# Reading a minibinder interface on 5-formyltetrahydrofolate cyclo-ligase

The target is 5-formyltetrahydrofolate cyclo-ligase from Betaproteobacteria.

Target sequence: MNNAALRHWKQQQRARLRELRQQVPVTQRMLWSDAITAVLTQGFPFLENQRIGFYWPHQGEYDPIPAMTFLRTRGATLALPEVISKDEPLRFIEWWPEAPMKKDIYGIPFPDNTRGITVDSIIIPLLGFDEQGYRLGYGSGYFDRTLAAMSPRPLAIGVAFEILRLPTIHPQQHDIPMDYIVTEQSILHRTDTGLVPLTAPIVQSETA

Starting binder sequence: MAKLSRRSFKRIFKAHSRTRYAIFAKYGDSEKGQALFDLARKIFKRRLAKQARKEGREARRGAGLPP

Every structure and every effect on binding described here is a computational prediction, not a measurement.

## The two binder helices and the leading loop

What does p.Arg6Tyr, at the start of the binder's first helix, do to binding? It is expected to enhance affinity. Arg6 forms a salt bridge with target Glu48 and a hydrogen bond to the backbone of target Thr41, but lies near the positive charge of target Arg74. Tyrosine keeps the contact with target Phe70, rests against Thr41 and Gln42, and hydrogen bonds to Gln42, while binder Lys3 takes over the salt bridge. That rearrangement may explain the gain in this setting. This design becomes the reference, the best so far, on which further mutations are made.

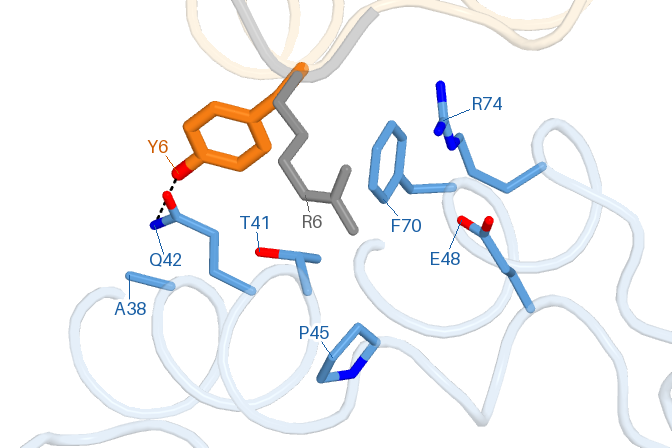
The p.Arg6Tyr site, with the old side chain in gray, the new one in orange, and target residues including Thr41, Gln42, Glu48 and Phe70 in blue. These views use one predicted model apiece and draw its polar contacts as dashes; some don't hold up in repeat predictions, and the text doesn't count them.

How does p.Phe44Ala, in the second helix, fare? Predicted affinity decreases sharply. Phe44 lies against target Pro66, whereas alanine makes no lasting contact, and binder Tyr6 also loses its packing against target Thr41. Aromatic rings fit well against proline, and a methyl group is probably too short to stand in. The reference keeps Phe44.

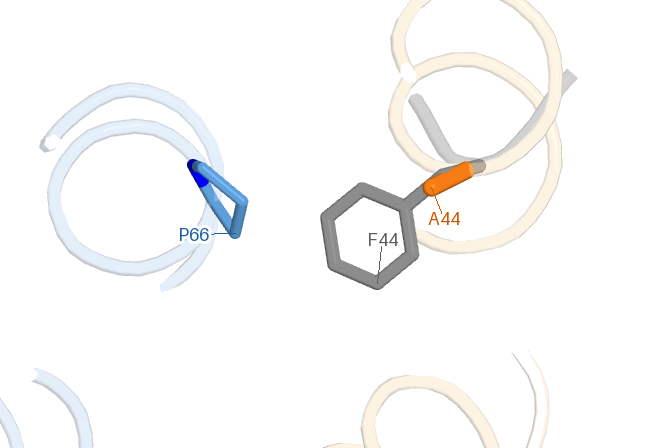
The p.Phe44Ala mutation beside target Pro66.

What follows from p.Leu4Tyr, in the loop ahead of the first helix? This design is expected to be a much weaker binder. Leu4 nestles against target Phe70 and Thr73, with a backbone hydrogen bond to target Arg74. With tyrosine, the binder cannot be placed reliably, so there are no new contacts to interpret. The ring may be too bulky for this spot, and leucine stays.

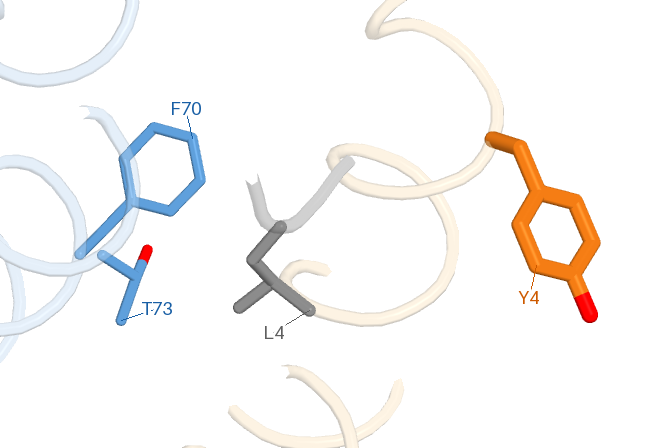
The p.Leu4Tyr variant laid onto the reference pose, near target Phe70 and Thr73.

And p.Ser17Asn, midway along the first helix? Computed binding goes down. Both side chains hydrogen bond to target Asp34, so the visible differences lie elsewhere: binder Lys3 loses its salt bridge to target Glu48, binder Tyr6 its hydrogen bond to target Gln42, and binder Phe24 its contact with target Thr27. Accommodating the longer asparagine perhaps nudges the whole helix. Serine is retained.

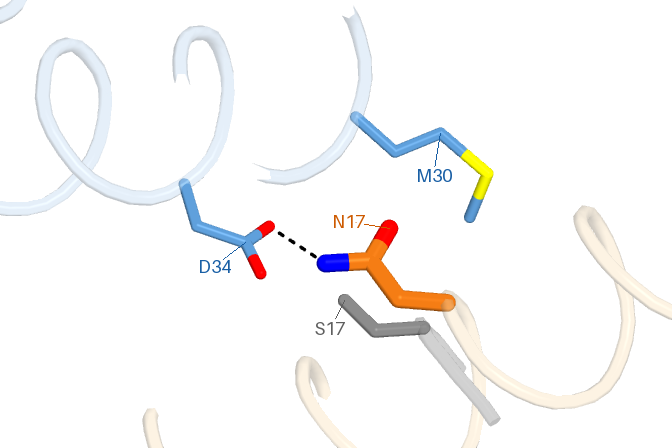
The p.Ser17Asn mutation with target Met30 and Asp34.

## Around target Phe70 and Met30

What happens when the neighbouring mutations p.Ser5Met and p.Tyr6Asp come together? They are expected to reduce affinity greatly. In the reference, the loop residue Ser5 only grazes target Phe70 and Arg74, while binder Tyr6 covers target Thr41, Gln42 and Phe70. The new design has no trustworthy bound arrangement. Aspartate might be repelled by target Glu48, but its effect cannot be separated from that of methionine. Neither is kept.

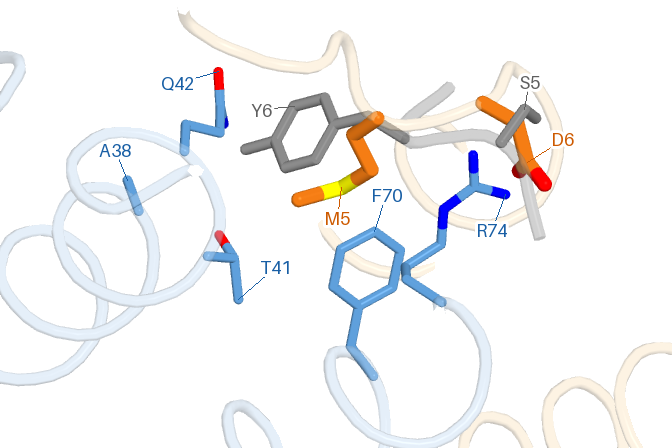
The p.Ser5Met and p.Tyr6Asp mutations near target Thr41, Gln42, Phe70 and Arg74.

How does the first helix take p.Phe9Asn? Computed binding goes down steeply. Phe9 spans target Thr37, Thr41, Pro66 and Phe70, linking separate helical stretches of the target. With asparagine, the binder's position becomes uncertain. A small polar amide presumably cannot cover this largely nonpolar patch as the ring does, and the reference keeps Phe9.

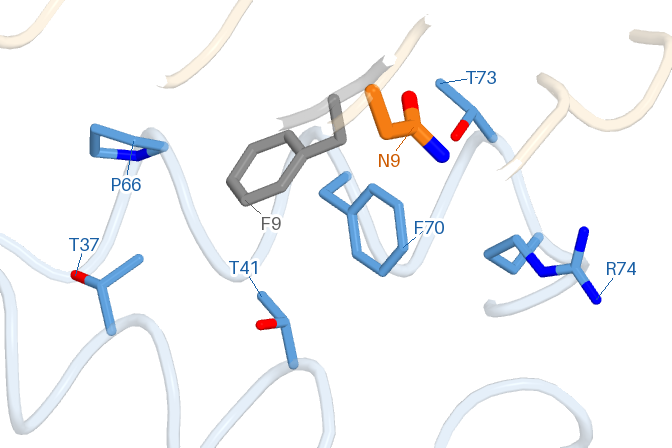
The p.Phe9Asn mutation among target Thr37, Thr41, Pro66 and Phe70.

What about p.Tyr6Ser with p.Phe24Leu, at opposite ends of that helix? Predicted affinity decreases by a large margin. Serine gives up tyrosine's contacts with target Thr41 and Gln42 and hardly reaches Phe70. Leucine still meets target Val26 and Thr27 but misses Met30, which binder Arg20 now touches. Binder Lys3 also parts from target Glu48, and binder Tyr21 from target Thr27. Loosening both ends at once may be the trouble, though neither mutation can be blamed alone. Both are dropped.

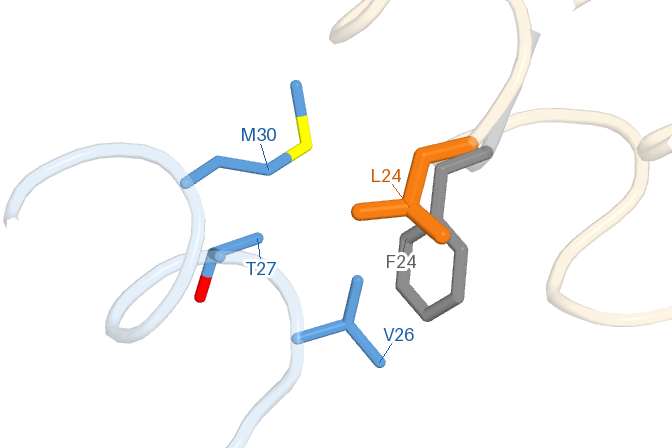
The p.Phe24Leu mutation facing target Val26, Thr27 and Met30.

Where does the pair p.Leu4Trp and p.Phe24Ala lead? The design is expected to be a far weaker binder and is set aside. It replaces both the leucine against target Phe70 and Thr73 and the ring against target Val26, Thr27 and Met30, and no dependable complex emerges. Crowding by tryptophan would agree with the tyrosine result at binder position 4, but the alanine could contribute too.

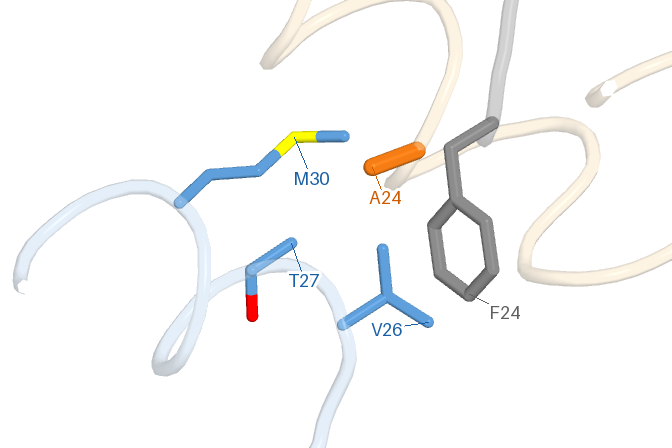
The p.Phe24Ala mutation with target Val26, Thr27 and Met30.

What does p.Phe24Gln do on its own? Predicted affinity is essentially unchanged. Glutamine retains the contacts with target Val26 and Met30, though not Thr27. Its methylene groups apparently supply enough packing, suggesting that this end of the helix does not require an aromatic ring. With nothing gained, the reference keeps Phe24.

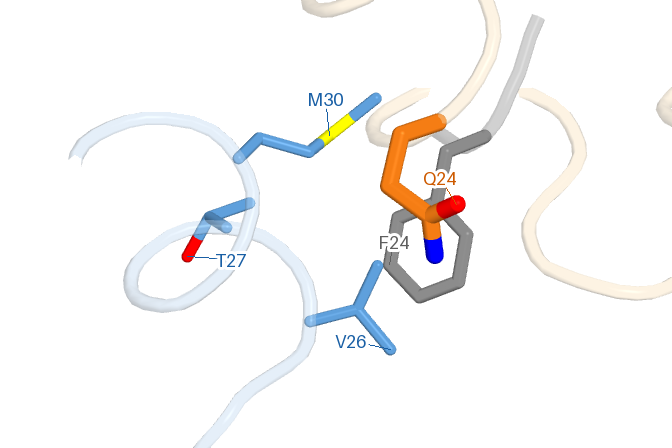
The p.Phe24Gln mutation alongside target Val26, Thr27 and Met30.

Back in the binder's loop, how does p.Leu4Val compare? Computed binding holds about level. Valine preserves leucine's packing against target Phe70 and Thr73 and the backbone hydrogen bond to target Arg74. Elsewhere, binder Leu48 reaches target Phe70 as binder Phe9 leaves target Pro66. The site seems to suit compact aliphatic side chains better than large rings. Leu4 remains.

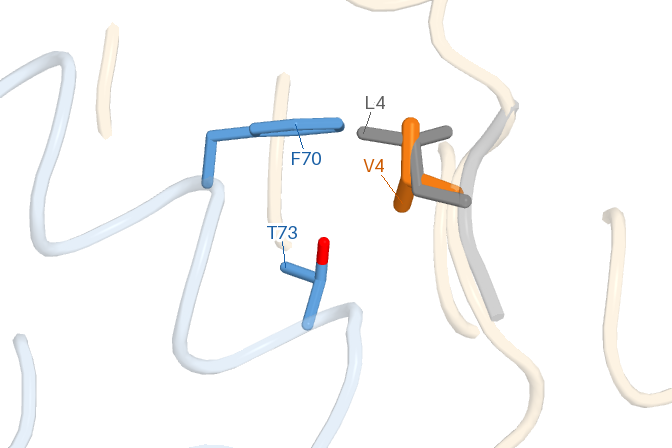
The p.Leu4Val mutation next to target Phe70 and Thr73.

## The charged borders

What is the effect of p.Lys3Asp in the loop together with p.Arg41His in the second helix? The pair is expected to reduce affinity substantially. Binder position 3 exchanges a salt bridge with target Glu48 for one with target Arg74, formerly an uncomfortable like-charged neighbour. Histidine keeps arginine's contact with target Ile65 but lacks its salt bridge to target Asp63. The new charge pair may not repay what is lost, although each mutation's share is unknown. The reference stands.

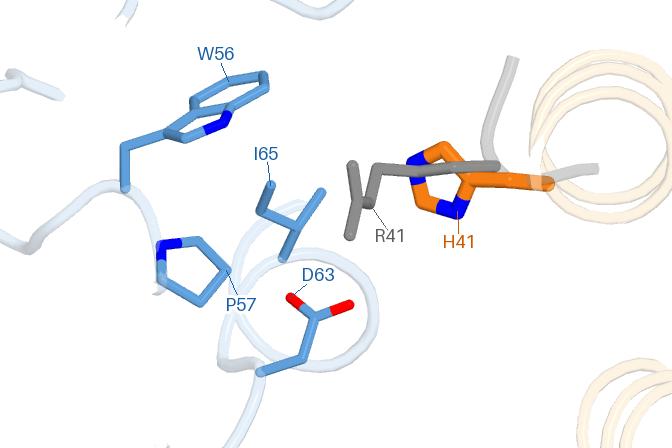
The p.Arg41His mutation near target Trp56, Asp63 and Ile65.

How do p.Tyr6Gln and p.Arg20Ala, both in the first helix, work out? Computed binding goes down a long way. The design has no convincing placement, so whether glutamine could replace tyrosine against target Thr41, Gln42 and Phe70 is unclear. Binder Arg20 only brushes target Met30 in the reference, though it pairs with target Asp34 in the starting design. The contacts do not settle why the loss is so large, and neither mutation is carried forward.

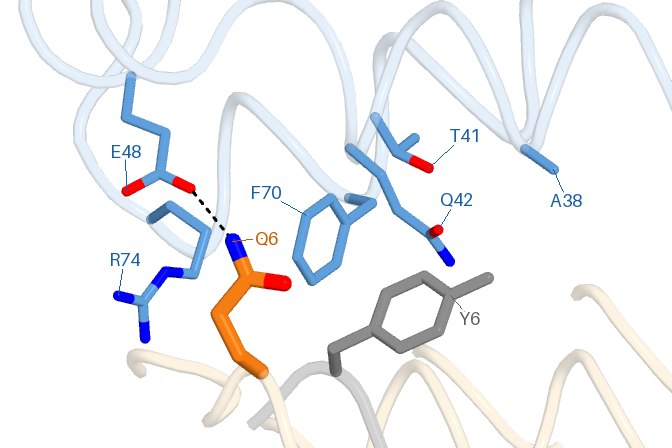
The p.Tyr6Gln mutation with target Thr41, Gln42, Glu48 and Phe70.

## Along the binder's second helix

What comes of p.Lys45Phe? Predicted affinity increases. Lys45 lies along target Trp95 and Pro97 and hydrogen bonds to the backbone of that proline. Phenylalanine forfeits the bond but keeps both packing partners and extends to target Ile65 and Thr69. Binder Arg41 also gains contact with target Trp56, and binder Arg46 forms a salt bridge with target Glu98, while binder Phe37 leaves target Met30. Fuller coverage of a hydrophobic patch is the likely benefit. The reference now carries Tyr6 and Phe45.

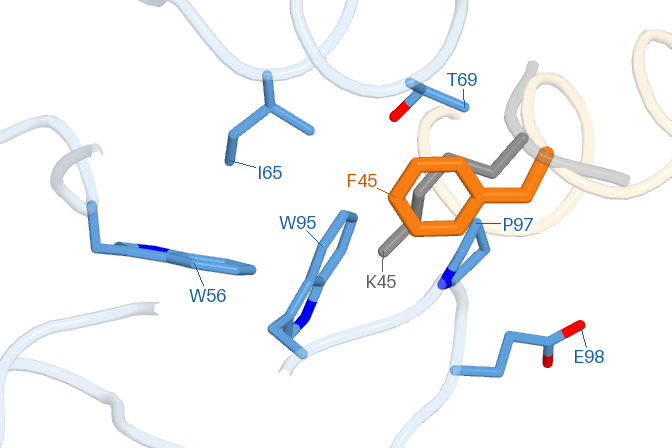
The p.Lys45Phe mutation among target Ile65, Thr69, Trp95 and Pro97.

Farther along the helix, what do p.Ala52His and p.Gly62Arg bring? This design is expected to be a stronger binder. Ala52 has no persistent contact in the reference, whereas histidine leans on target Thr73 and hydrogen bonds to its backbone. Binder Leu4 adds a main-chain hydrogen bond to the same threonine. Binder position 62 has no stable contact before or after, so histidine offers the more visible explanation, but replacing glycine could also steady the helix. Both mutations join the reference.

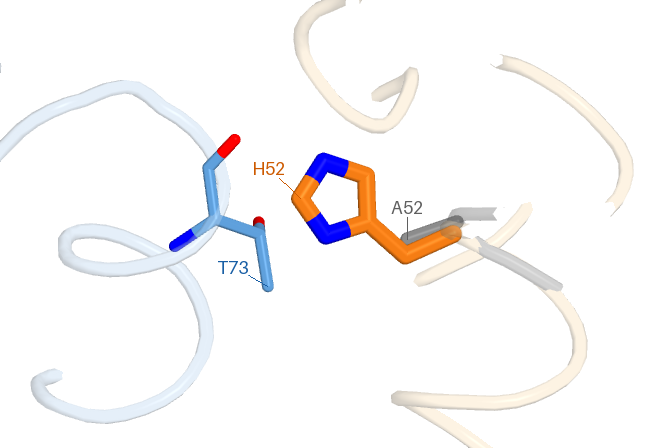
The p.Ala52His mutation beside target Thr73.

## Across both helical faces

How does this reference respond to p.Tyr6Arg with p.Tyr21Arg? Predicted affinity stays about the same. Arg6 trades tyrosine's hydrogen bond to target Gln42 for its original interactions with target Glu48 and Thr41, again close to Arg74. In the same helix, binder position 21 swaps packing against target Thr27 and Met30 for a salt bridge to target Asp34, and binder Phe37 returns to target Met30. The effects may cancel, or both may be small here. The tyrosines stay.

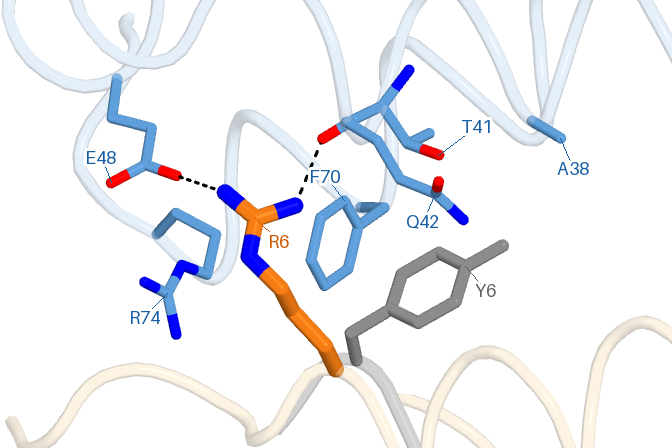
The p.Tyr6Arg mutation near target Thr41, Gln42, Glu48 and Arg74.

What does p.Phe45Leu do in the second helix? Computed binding scarcely moves. Leucine still touches target Ile65, Thr69 and Trp95, though not Pro97. Binder Arg41 loses target Trp56, while binder Tyr21 and Phe37 pick up target Leu31 and Met30, respectively. Since leucine and phenylalanine both reach target Ile65 and Thr69 and lysine does not, hydrophobic bulk probably matters more than aromaticity. Phe45 is retained.

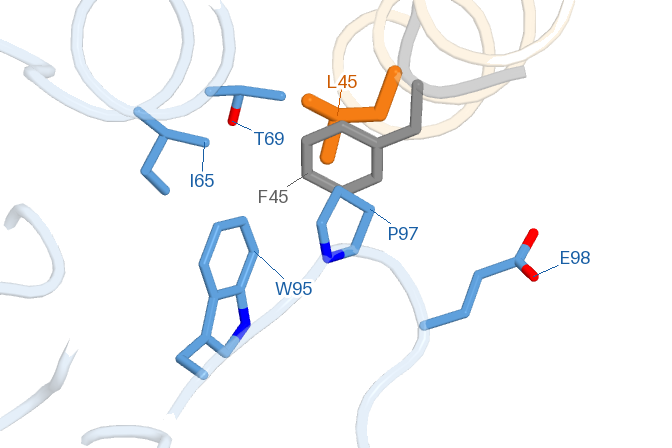
The p.Phe45Leu mutation with target Ile65, Thr69, Trp95 and Pro97.

What if p.Tyr21Arg is paired with p.Arg41Met? The design is expected to bind about as well as the reference. Arg21 keeps tyrosine's contact with target Met30, loses Thr27 and forms a salt bridge with target Asp34. Met41 gives up target Trp56 and the salt bridge to Asp63, settling against target Ile65 and Pro66. That bridge thus appears dispensable here, possibly because the new contacts compensate. Neither mutation is adopted.

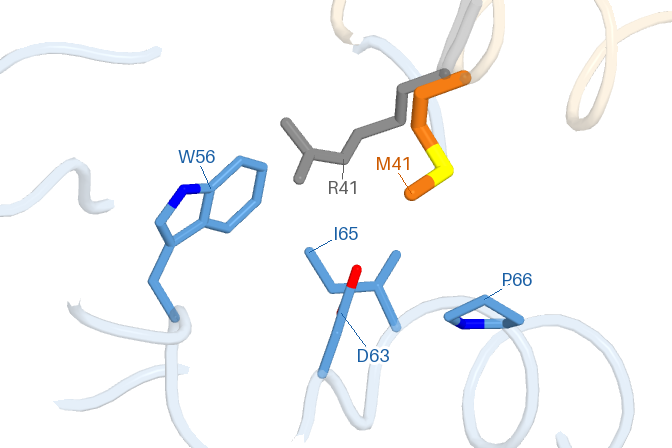
The p.Arg41Met mutation among target Trp56, Asp63, Ile65 and Pro66.

And what does p.Tyr6Ser do by itself? Predicted affinity shows no clear change, and Tyr6 stays. Serine loses the contacts with target Thr41 and Gln42 and merely skims Phe70, so the local picture does not explain the result. The steep loss with p.Tyr6Ser and p.Phe24Leu may have depended on the leucine, or the added second-helix contacts may now make binder position 6 less important. The two designs start from different references, which leaves both readings open.

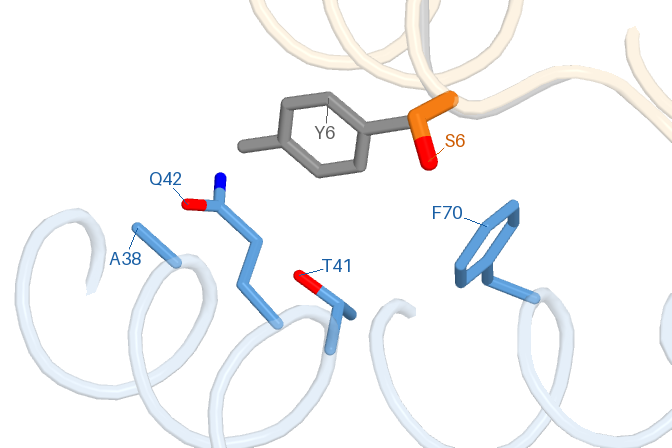
The p.Tyr6Ser mutation facing target Ala38, Thr41, Gln42 and Phe70.

## The whole interface

The best design overall carries p.Arg6Tyr, p.Lys45Phe, p.Ala52His and p.Gly62Arg. It is expected to be a much stronger binder than the starting design, and its interface is predicted with confidence.

Its sequence: MAKLSYRSFKRIFKAHSRTRYAIFAKYGDSEKGQALFDLARKIFFRRLAKQHRKEGREARRRAGLPP

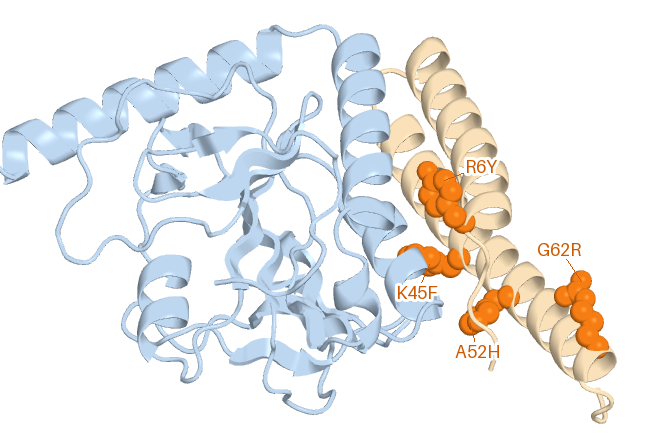
The whole final complex, with the target in pale blue, the binder in pale orange, and the side chains that differ from the start as orange spheres.

What, then, does this target want from a binder? The predictions favor a nonpolar core around target Pro66 and Phe70, carried by the rings of binder Phe9 and Phe44 and a compact aliphatic residue, leucine or valine, at position 4. They favor phenylalanine or leucine at binder position 45, against target Ile65, Thr69 and Trp95, and serine over asparagine at binder position 17, opposite target Asp34. Binder His52 against target Thr73 is favored in combination with binder Arg62.

The borders allow more latitude. Tyrosine helps at binder position 6 in the starting context, but serine serves about as well once the second helix has its added contacts. Binder position 24 accepts glutamine, and Arg21 with Met41 is a tolerated pair. The predictions argue against a large ring at binder position 4 and against shrinking the rings at 9 or 44. They also call for caution in changing several border residues at once, since even a design that gains a salt bridge can lose much of its computed affinity.